Client: The target is an F5/8 type C domain-containing protein from unclassified Bacteroidota.

Target sequence: MAVLISSCGNEKKDENKTDKDTTKTEKPKKEVKKDEAASMDKEFKADKNGQWAIAAEASSSYAGKATGKTASWSADQMIGAPDVDKYGDNGKAWASAEQDLGNEWVMLSYEKPVYATEVRIRMTYNPGAVARIELRDVNGKIIEVYNAKDTKKYNGKIAWFVTTFEKTKTLVKDVKITLDSKGVSGWNEIDAVQLVGTAE

Starting nanobody, numbered sequentially rather than by an antibody scheme: QVQLVESGGGLVQAGGSLRLSCAASGSTFSDAVVGWYRQAPGKQRELVAAINYRGYINYADSVKGRFTLSRDNAKNTVYLQMNSLKPEDTAVYYCNVQYGGDYWGQGTQVTVSS

Co-folded model of the target and the binder:
């Protein structure tokens, strides 16, 4: 059974390495919440078992027939590593042709088939719409790894949606994500999807 | 291959109105994503409003209810009606057309004084 792991809500401060210069008698002025998405961006970009998509398609696109990374809101905006730097409507992310239409889907394809363990979705605008994640193996078999309503509260920030599951028994190369666009008001935008796995 | 001519910028008092126009040369304006971006000094260019090939309009939150985007496909022209202008709306406004390529106008200055 797939294990859903929410990417938010972890407020643990790193244990101090603050045996800093002890000429100060005061603690740091205030606790600053870490930007979880920025920390996860660094971690995921460094993950040697993570792949970024090399091809993408979608049920619809705000860009219509326009394609490529220069086509604002096209499906191709989900190719490669994250490149949206701030929360909000941004043409470097994919958006559907129409907001709140119903079940929209995206399909991501990857260069190297892997025994997969995790899918990571970067939601850059109106997050929370991920409803289903399916993998497709090299023989065309569908493996469902997530099917639930996302009840996490999102507070106007870029967020990662992370789904961890038992390693697949076959090599997978494609990820399909179905969105409940009616359940989350506005355009639900995604700029990157990482497939995590190994060749063995 | 697409040329864009912007007009309608200028100086206006807070609370006033301006109408920006952008005329595009090209045969497939109705199939494009067309809209306006703006850039204030020291800030990144940001979306103001866009209309896609199906006619769905996407407004930045900061202008919703005050600005109206419209398109006249017969004239290959997009309009931005800007009402209830605020000093924060001061920026260079750029027309953008996306069809096969990504095309930008030279920009028109809008200045809102108090």
């Amino acid at each position: 059974m797939a294990v859903l792991i929410s990417s938010c809500g972890n407020e643990k401060k790193d244990e101090n390495k603050t045996d800093k210069d002890t000429t100060k008698t005061e603690k740091p002025k205030k606790e600053v919440k870490k930007d979880e998405a920025a920390s996860m961006d660094k971690e995921f970009k460094a993950d040697k078992n993570g792949q970024w998509a090399i091809a993408a398609e979608a049920s619809s696109s705000y860009a219509g027939k326009a394609t490529g990374k220069t086509a604002s809101w096209s499906a191709d905006q989900m190719i490669g590593a994250p490149d949206v730097d701030k929360y909000g409507d941004n043409g470097k992310a994919w958006a559907s042709a129409e907001q709140d239409l119903g079940n929209e889907w995206v399909m991501l394809s990857y260069e190297k088939p892997v025994y997969a363990t995790e899918v990571r979705i970067r939601m850059t605008y109106n997050p929370g719409a991920v409803a289903r994640i399916e993998l497709r193996d090299v023989n065309g078999k569908i493996i469902e790894v997530y099917n639930a309503k996302d009840t996490k509260k999102y507070n106007g920030k870029i967020a990662w949606f992370v789904t961890t599951f038992e390693k697949t028994k076959t090599l997978v190369k494609d990820v399909k994500i179905t969105l409940d666009s009616k359940g989350v008001s506005g355009w639900n935008e995604i700029d990157a999807v990482q497939l995590v796995g190994t060749a063995e | 291959q697409v040329q864009l001519v912007e007009s309608g910028g200028g100086l206006v008092q807070a609370g006033g109105s301006l109408r920006l126009s952008c005329a595009a040369s090209g045969s497939t304006f109705s199939d494009a994503v067309v809209g306006w971006y703006r850039q204030a000094p020291g800030k990144q260019r940001e979306l103001v409003a866009a209309i896609n090939y199906r006619g769905y309009i996407n407004y930045a939150d900061s202008v919703k209810g005050r600005f109206t985007l419209s398109r006249d496909n017969a004239k290959n022209t997009v309009y931005l009606q800007m009402n209830s202008l605020k000093p924060e709306d001061t920026a260079v406004y750029y027309c953008n057309v996306q069809y096969g390529g990504d095309y930008w106008g030279q920009g028109t200055q809008v200045t809102v004084s108090s």

Consultant: All structures and outcomes here are predicted by computation, and none has been measured.

Client: The first trial is N58K, in CDR2. The binder's Asn58 lies against the target's Tyr62 and Trp187 and hydrogen-bonds to Asp89.

Consultant: It ranks far higher than the start and becomes the incumbent. Lys58 keeps those neighbours, adds the target's Trp73 and forms salt bridges with Asp89 and Glu189. Lysine probably fits because its carbon chain can lie along aromatic rings while its charged tip reaches the acids. The binder's Tyr53 also gains a hydrogen bond to the target's Ser61 backbone.

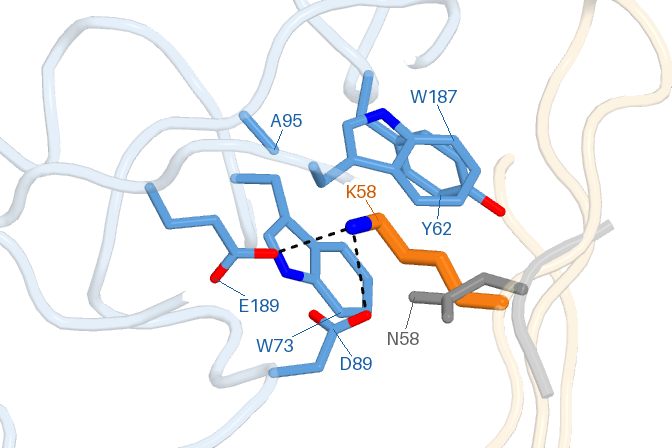
N58K, with the old side chain gray, the new one orange, and target residues including Asp89 and Glu189 blue. Throughout, dashed lines are the polar contacts of just the one model drawn; the description keeps to bonds found in a majority of the models.

Client: Next come N52A and K58I, both in CDR2. Asn52 rests on the target's Tyr62 and hydrogen-bonds to the backbones of Tyr62 and Ala97; Lys58 holds the new salt bridges.

Consultant: The pair ranks far lower, with no reliable binding pose. Both changes remove polar groups that had partners, so either could be responsible.

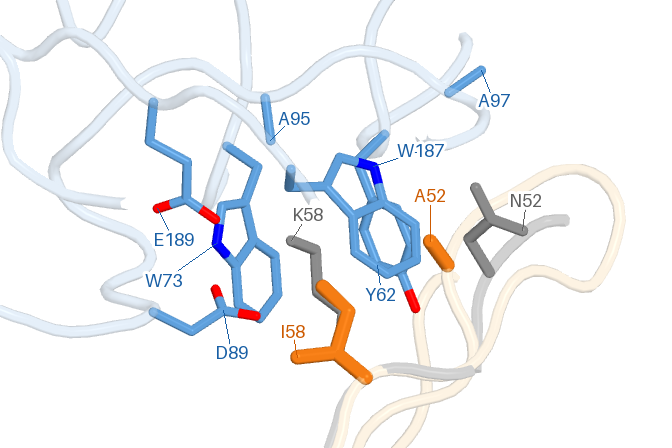
N52A and K58I overlaid on the earlier pose, near the target's Tyr62, Asp89, Ala97 and Glu189.

Client: What about V33P with K58N? Val33, in CDR1, touches the target's Tyr62 and Trp73, and Lys58 pairs with Asp89 and Glu189.

Consultant: Far lower, and the binder cannot be placed with confidence. Asparagine gives up the charge, but the starting design docks with Asn58, so proline may add harm by constraining the backbone.

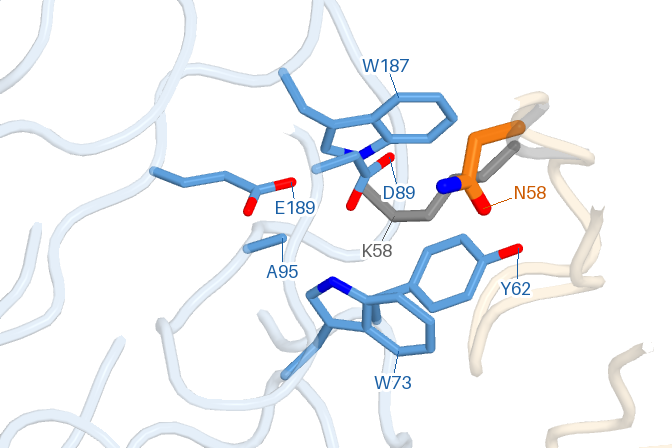
K58N superposed on the earlier pose, beside the target's Asp89, Trp187 and Glu189.

Client: Then Y56K and D102V. Tyr56, in CDR2, contacts the target's Glu98 and Trp187, hydrogen-bonding to Glu98 and, through its backbone, to Tyr62. Asp102, in CDR3, grazes Thr70.

Consultant: This ranks higher, and both changes enter the incumbent. Lys56 retains those partners and makes a salt bridge with Glu98, while Val102 sits against Thr70 and Ala71. The binder's Tyr37 gains a hydrogen bond to the target's Ser72, and its Arg54 settles against Glu98, though Tyr53 leaves Ala63. Charge pairing and nonpolar contact could both help; this trial cannot separate them.

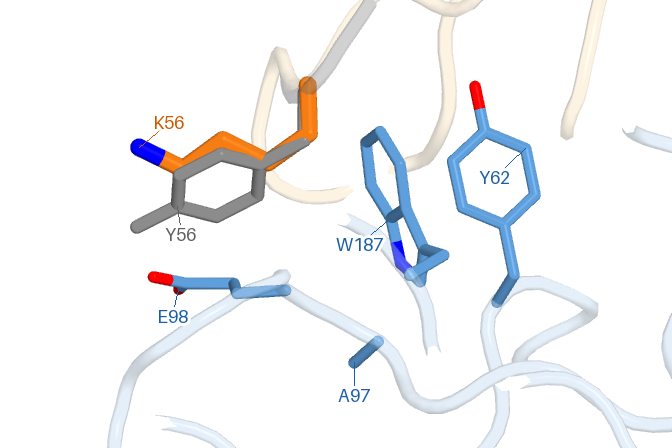
Y56K with the target's Tyr62, Glu98 and Trp187.

Client: And R54Y? Arg54, in CDR2, lies along the target's Ala97 and Glu98, forming a salt bridge with the latter.

Consultant: That variant ranks far lower. Tyr54 keeps only Ala97, and the neighbouring Tyr53 loses its hold on the target's Ser61 and Gly64. A neutral ring apparently cannot replace the charge facing Glu98.

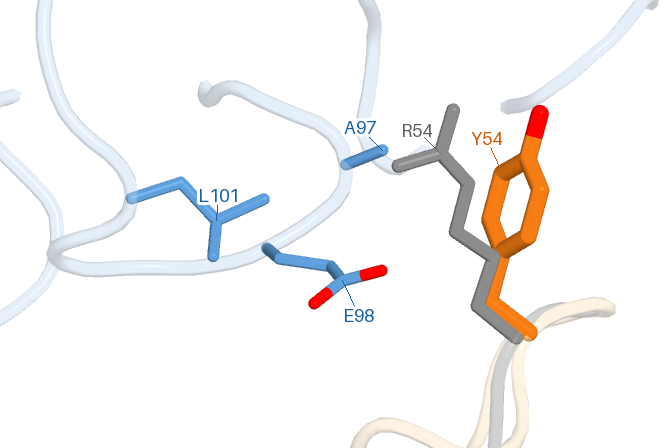
R54Y near the target's Ala97, Glu98 and Leu101.

Client: Now T28N, S30K, V34P and G100Y together. The CDR1 residues Thr28, Ser30 and Val34 make no lasting target contact, and Gly100, in CDR3, brushes the target's Ala66 and Thr67.

Consultant: The combination ranks higher and is carried forward whole. Tyr100 leans on the target's Lys65 and forms a backbone-to-backbone hydrogen bond with Thr67, while the CDR1 replacements still make no steady contact. The binder's Asn52 and Gln98 give up some hydrogen bonding to Tyr62 and Ser72, respectively. Tyr100 is a plausible contributor, but the CDR1 changes could act through loop shape.

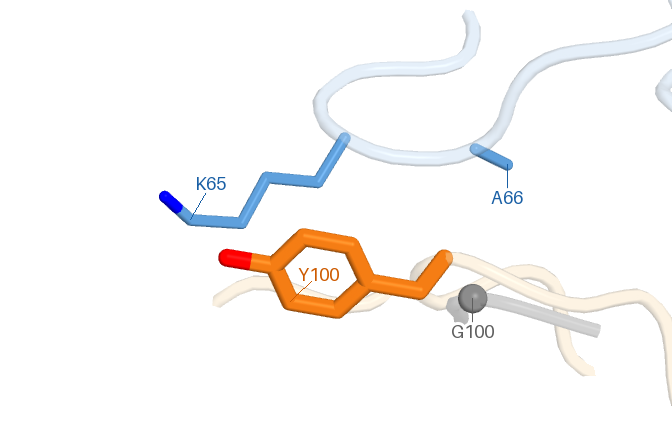
G100Y beside the target's Lys65 and Ala66.

Client: How does Y53V fare? Tyr53, in CDR2, hydrogen-bonds to the target's Ser61 backbone and rests on Gly64.

Consultant: It ranks far lower. Val53 has no steady contact, probably being too short and lacking a polar tip. The binder's Asn52 also loses its backbone hydrogen bond to the target's Tyr62, although Tyr100 picks up one to Lys65.

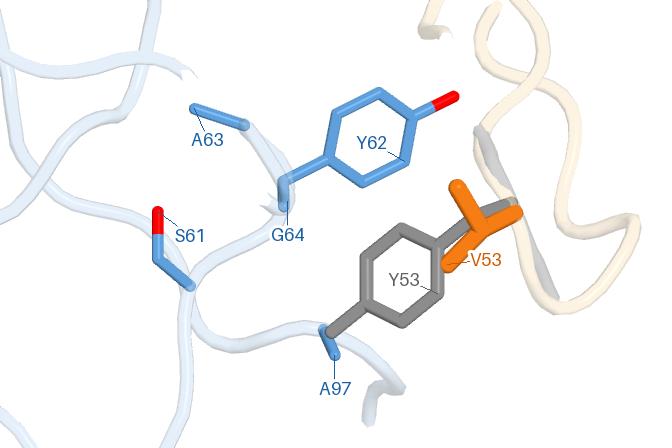
Y53V with the target's Ser61 through Gly64 and Ala97.

Client: Consider N52Y with K58W. Asn52 hydrogen-bonds to the target's Tyr62 and Ala97, and Lys58 runs past Tyr62, Trp73 and Trp187 to the acids.

Consultant: The result ranks far lower, without a dependable pose. Large rings may crowd these sites, and tryptophan cannot form salt bridges, but the effects are mixed together here.

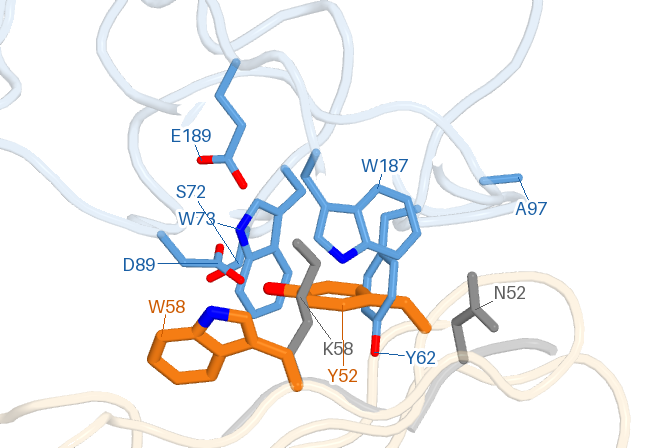
N52Y and K58W placed on the earlier pose, among the target's Tyr62, Trp73, Asp89 and Trp187.

Client: What of V102L? Val102 sits against the target's Thr70 and Ala71.

Consultant: Leucine ranks lower. It keeps Thr70 but loses Ala71, while the binder's Asp31 comes against the target's Lys65. Both side chains are nonpolar, so valine's compact shape seems the better fit.

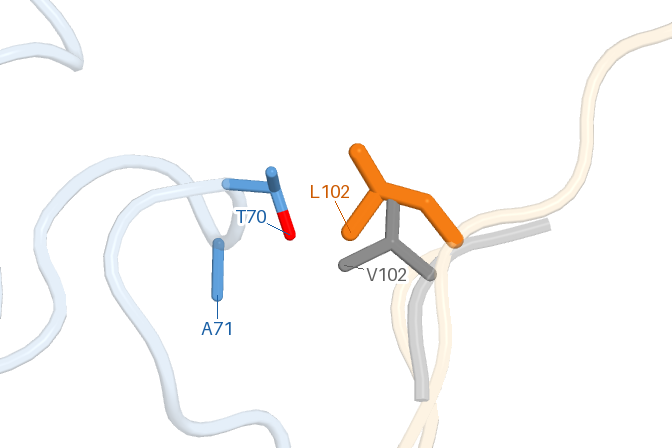
V102L next to the target's Thr70 and Ala71.

Client: And N52Y alone? Asn52 nestles against the target's Tyr62, hydrogen-bonding to it and to the Ala97 backbone.

Consultant: Even with Lys58 intact, it ranks far lower and finds no convincing pose. The site probably needs a small polar side chain, which also fits the earlier variant containing Ala52.

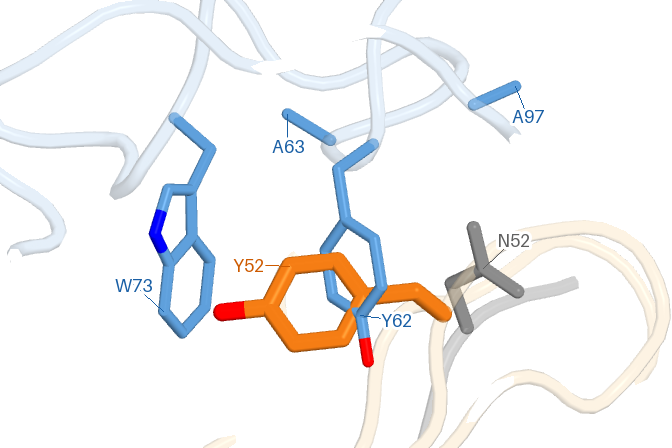
N52Y overlaid on the earlier pose, near the target's Tyr62, Trp73 and Ala97.

Client: Another trial combines I57M, K58V, Q98F and Y99S. In CDR2, Ile57 skims the target's Tyr62 and Lys58 pairs with the acids. In CDR3, Gln98 contacts Ala71 and Ser72, hydrogen-bonding to the Ser72 backbone, and Tyr99 rests on Lys65.

Consultant: Together they rank far lower, leaving the pose uncertain. Salt bridges, a hydrogen-bonding amide and an aromatic ring all go at once, so no single change can be blamed.

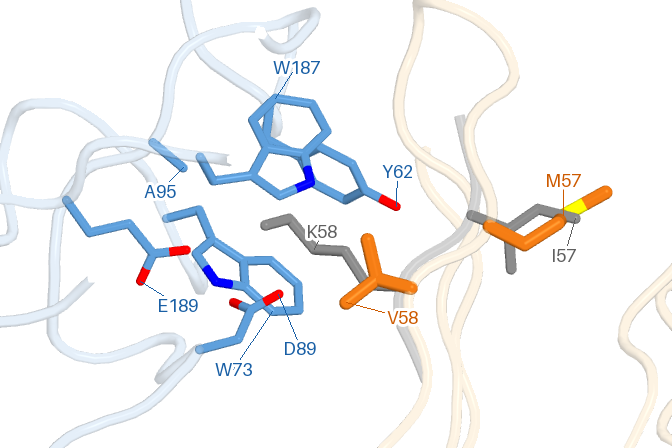
I57M and K58V superposed on the earlier pose, with the target's Tyr62, Asp89, Trp187 and Glu189.

Client: Suppose K56Y restores the tyrosine. Lys56 touches the target's Trp187, salt-bridges to Glu98 and has a backbone hydrogen bond to Tyr62.

Consultant: The reversal ranks lower. Tyr56 keeps the same partners, but an ordinary hydrogen bond to Glu98 replaces the salt bridge. This isolates a benefit from Lys56, most likely its charge.

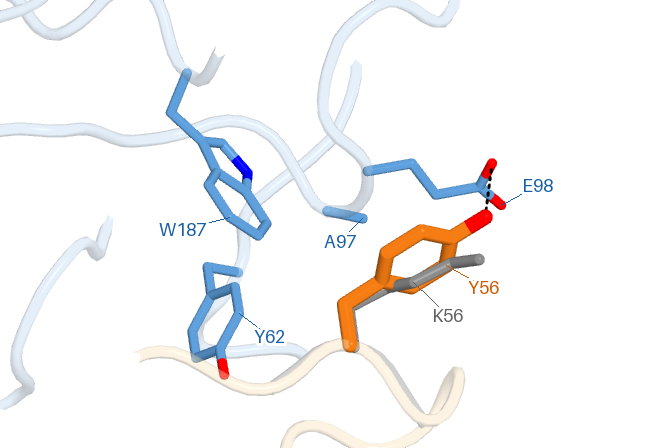
K56Y with the target's Tyr62, Glu98 and Trp187.

Client: What happens with G101E? Gly101, in CDR3, only just reaches the target's Ala66.

Consultant: The ranking is essentially unchanged, and the incumbent keeps glycine. Glu101 finds no steady partner and presumably faces solvent.

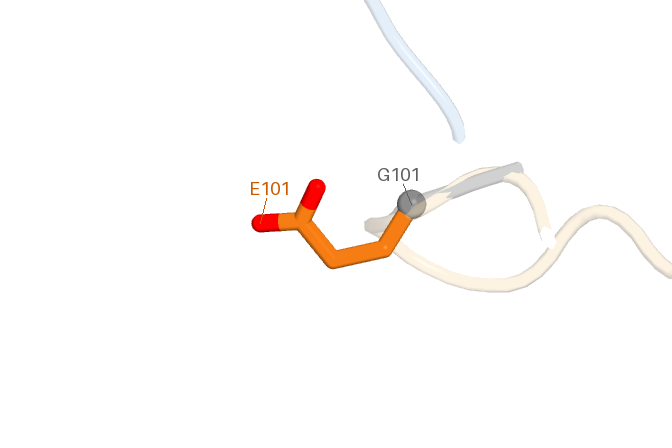
G101E, with no target residue near enough to draw.

Client: And Q98R? The binder's Gln98 lies against the target's Ala71 and Ser72 and hydrogen-bonds to the Ser72 backbone.

Consultant: Arginine ranks far lower, and no trustworthy pose emerges. It may be too long for this spot, where glutamine's partners are small and offer no acid to pair with.

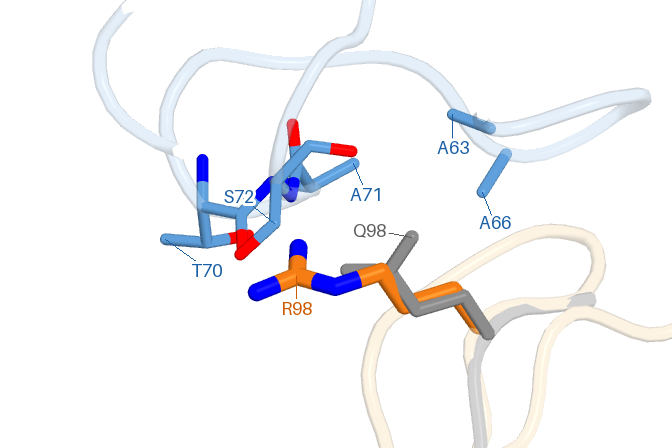
Q98R placed on the earlier pose, near the target's Thr70, Ala71 and Ser72.

Client: How about Y53H? Tyr53 covers the target's Gly64 and hydrogen-bonds to the Ser61 backbone.

Consultant: It ranks lower. His53 preserves the Gly64 contact but misses Ser61, perhaps because its polar atoms do not extend as far as tyrosine's hydroxyl.

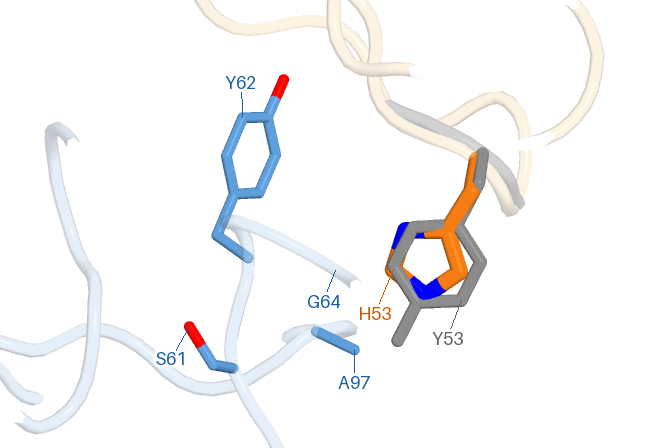
Y53H, with the old binder overlaid on the new pose, beside the target's Ser61, Tyr62 and Gly64.

Client: And Y53F, which removes only the hydroxyl from the ring that touches the target's Ser61 and Gly64?

Consultant: Phenylalanine ranks far lower. It still meets Gly64, but the Ser61 hydrogen bond is gone, as with valine and histidine, suggesting that the hydroxyl matters. The contacts do not explain why histidine loses less.

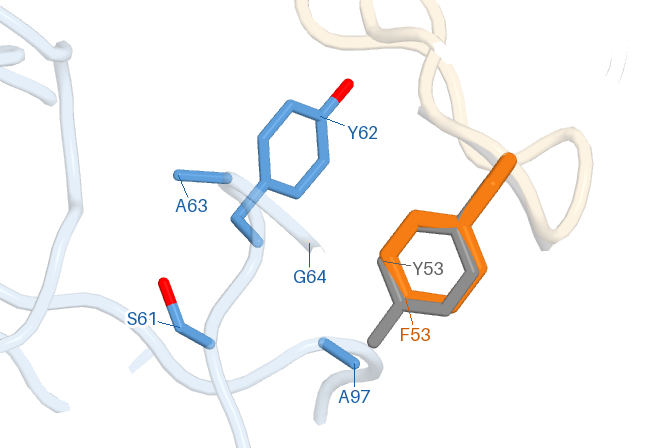
Y53F with the target's Ser61 through Gly64 and Ala97.

Client: Then K58N with V102Q. Lys58 bridges to the target's Asp89 and Glu189, and Val102 contacts Thr70 and Ala71.

Consultant: This pair ranks far lower, with no well-defined pose. Losing the charge is a likely cause, given the first trial, though the longer, polar glutamine may contribute.

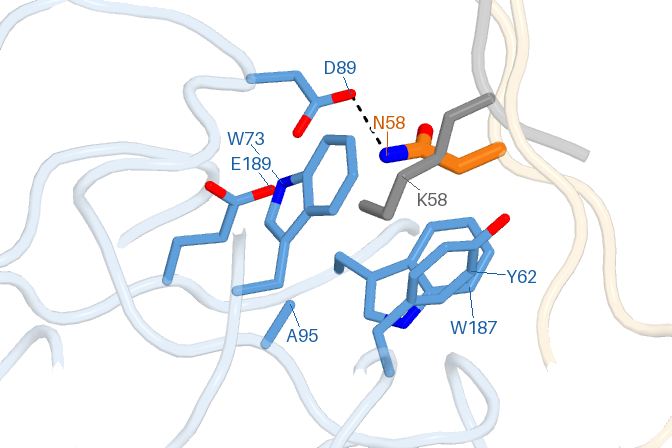
K58N among the target's Tyr62, Trp73, Asp89, Trp187 and Glu189.

Client: Which design is best overall?

Consultant: The incumbent carrying T28N, S30K, V34P, Y56K, N58K, G100Y and D102V. It ranks far higher than the start, and its interface is predicted with confidence.

Final sequence: QVQLVESGGGLVQAGGSLRLSCAASGSNFKDAVPGWYRQAPGKQRELVAAINYRGKIKYADSVKGRFTLSRDNAKNTVYLQMNSLKPEDTAVYYCNVQYYGVYWGQGTQVTVSS

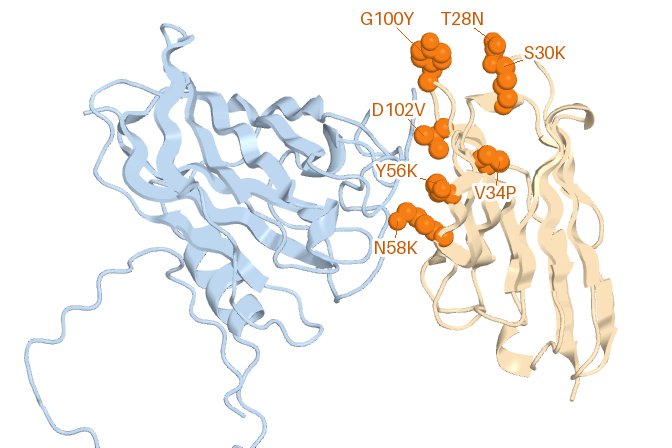
The final complex, with the target pale blue, the binder pale orange and side chains differing from the start as orange spheres.

Client: So what does this target want from a binder?

Consultant: The predictions favor positive charge in CDR2, placed where the target's acids can meet it: Lys58 toward Asp89 and Glu189, and Arg54 and Lys56 toward Glu98. They also favor a small amide at binder position 52 and tyrosine, hydroxyl included, at 53, both hydrogen-bonding to the target's backbone. The binder's Val33, Leu47 and Ala50 supply nonpolar contact around the target's Tyr62 and Trp73.

In CDR3, the preference is for Gln98 against the target's Ser72 and compact Val102 against Thr70 and Ala71. Tyr99 and Tyr100 lie on the target's Lys65, though neither is varied alone, and binder position 101 tolerates glutamate. For predicted binding, avoid neutralizing the CDR2 charges, putting a bulky ring at 52, replacing Tyr53, introducing arginine at 98 or lengthening the side chain at 102.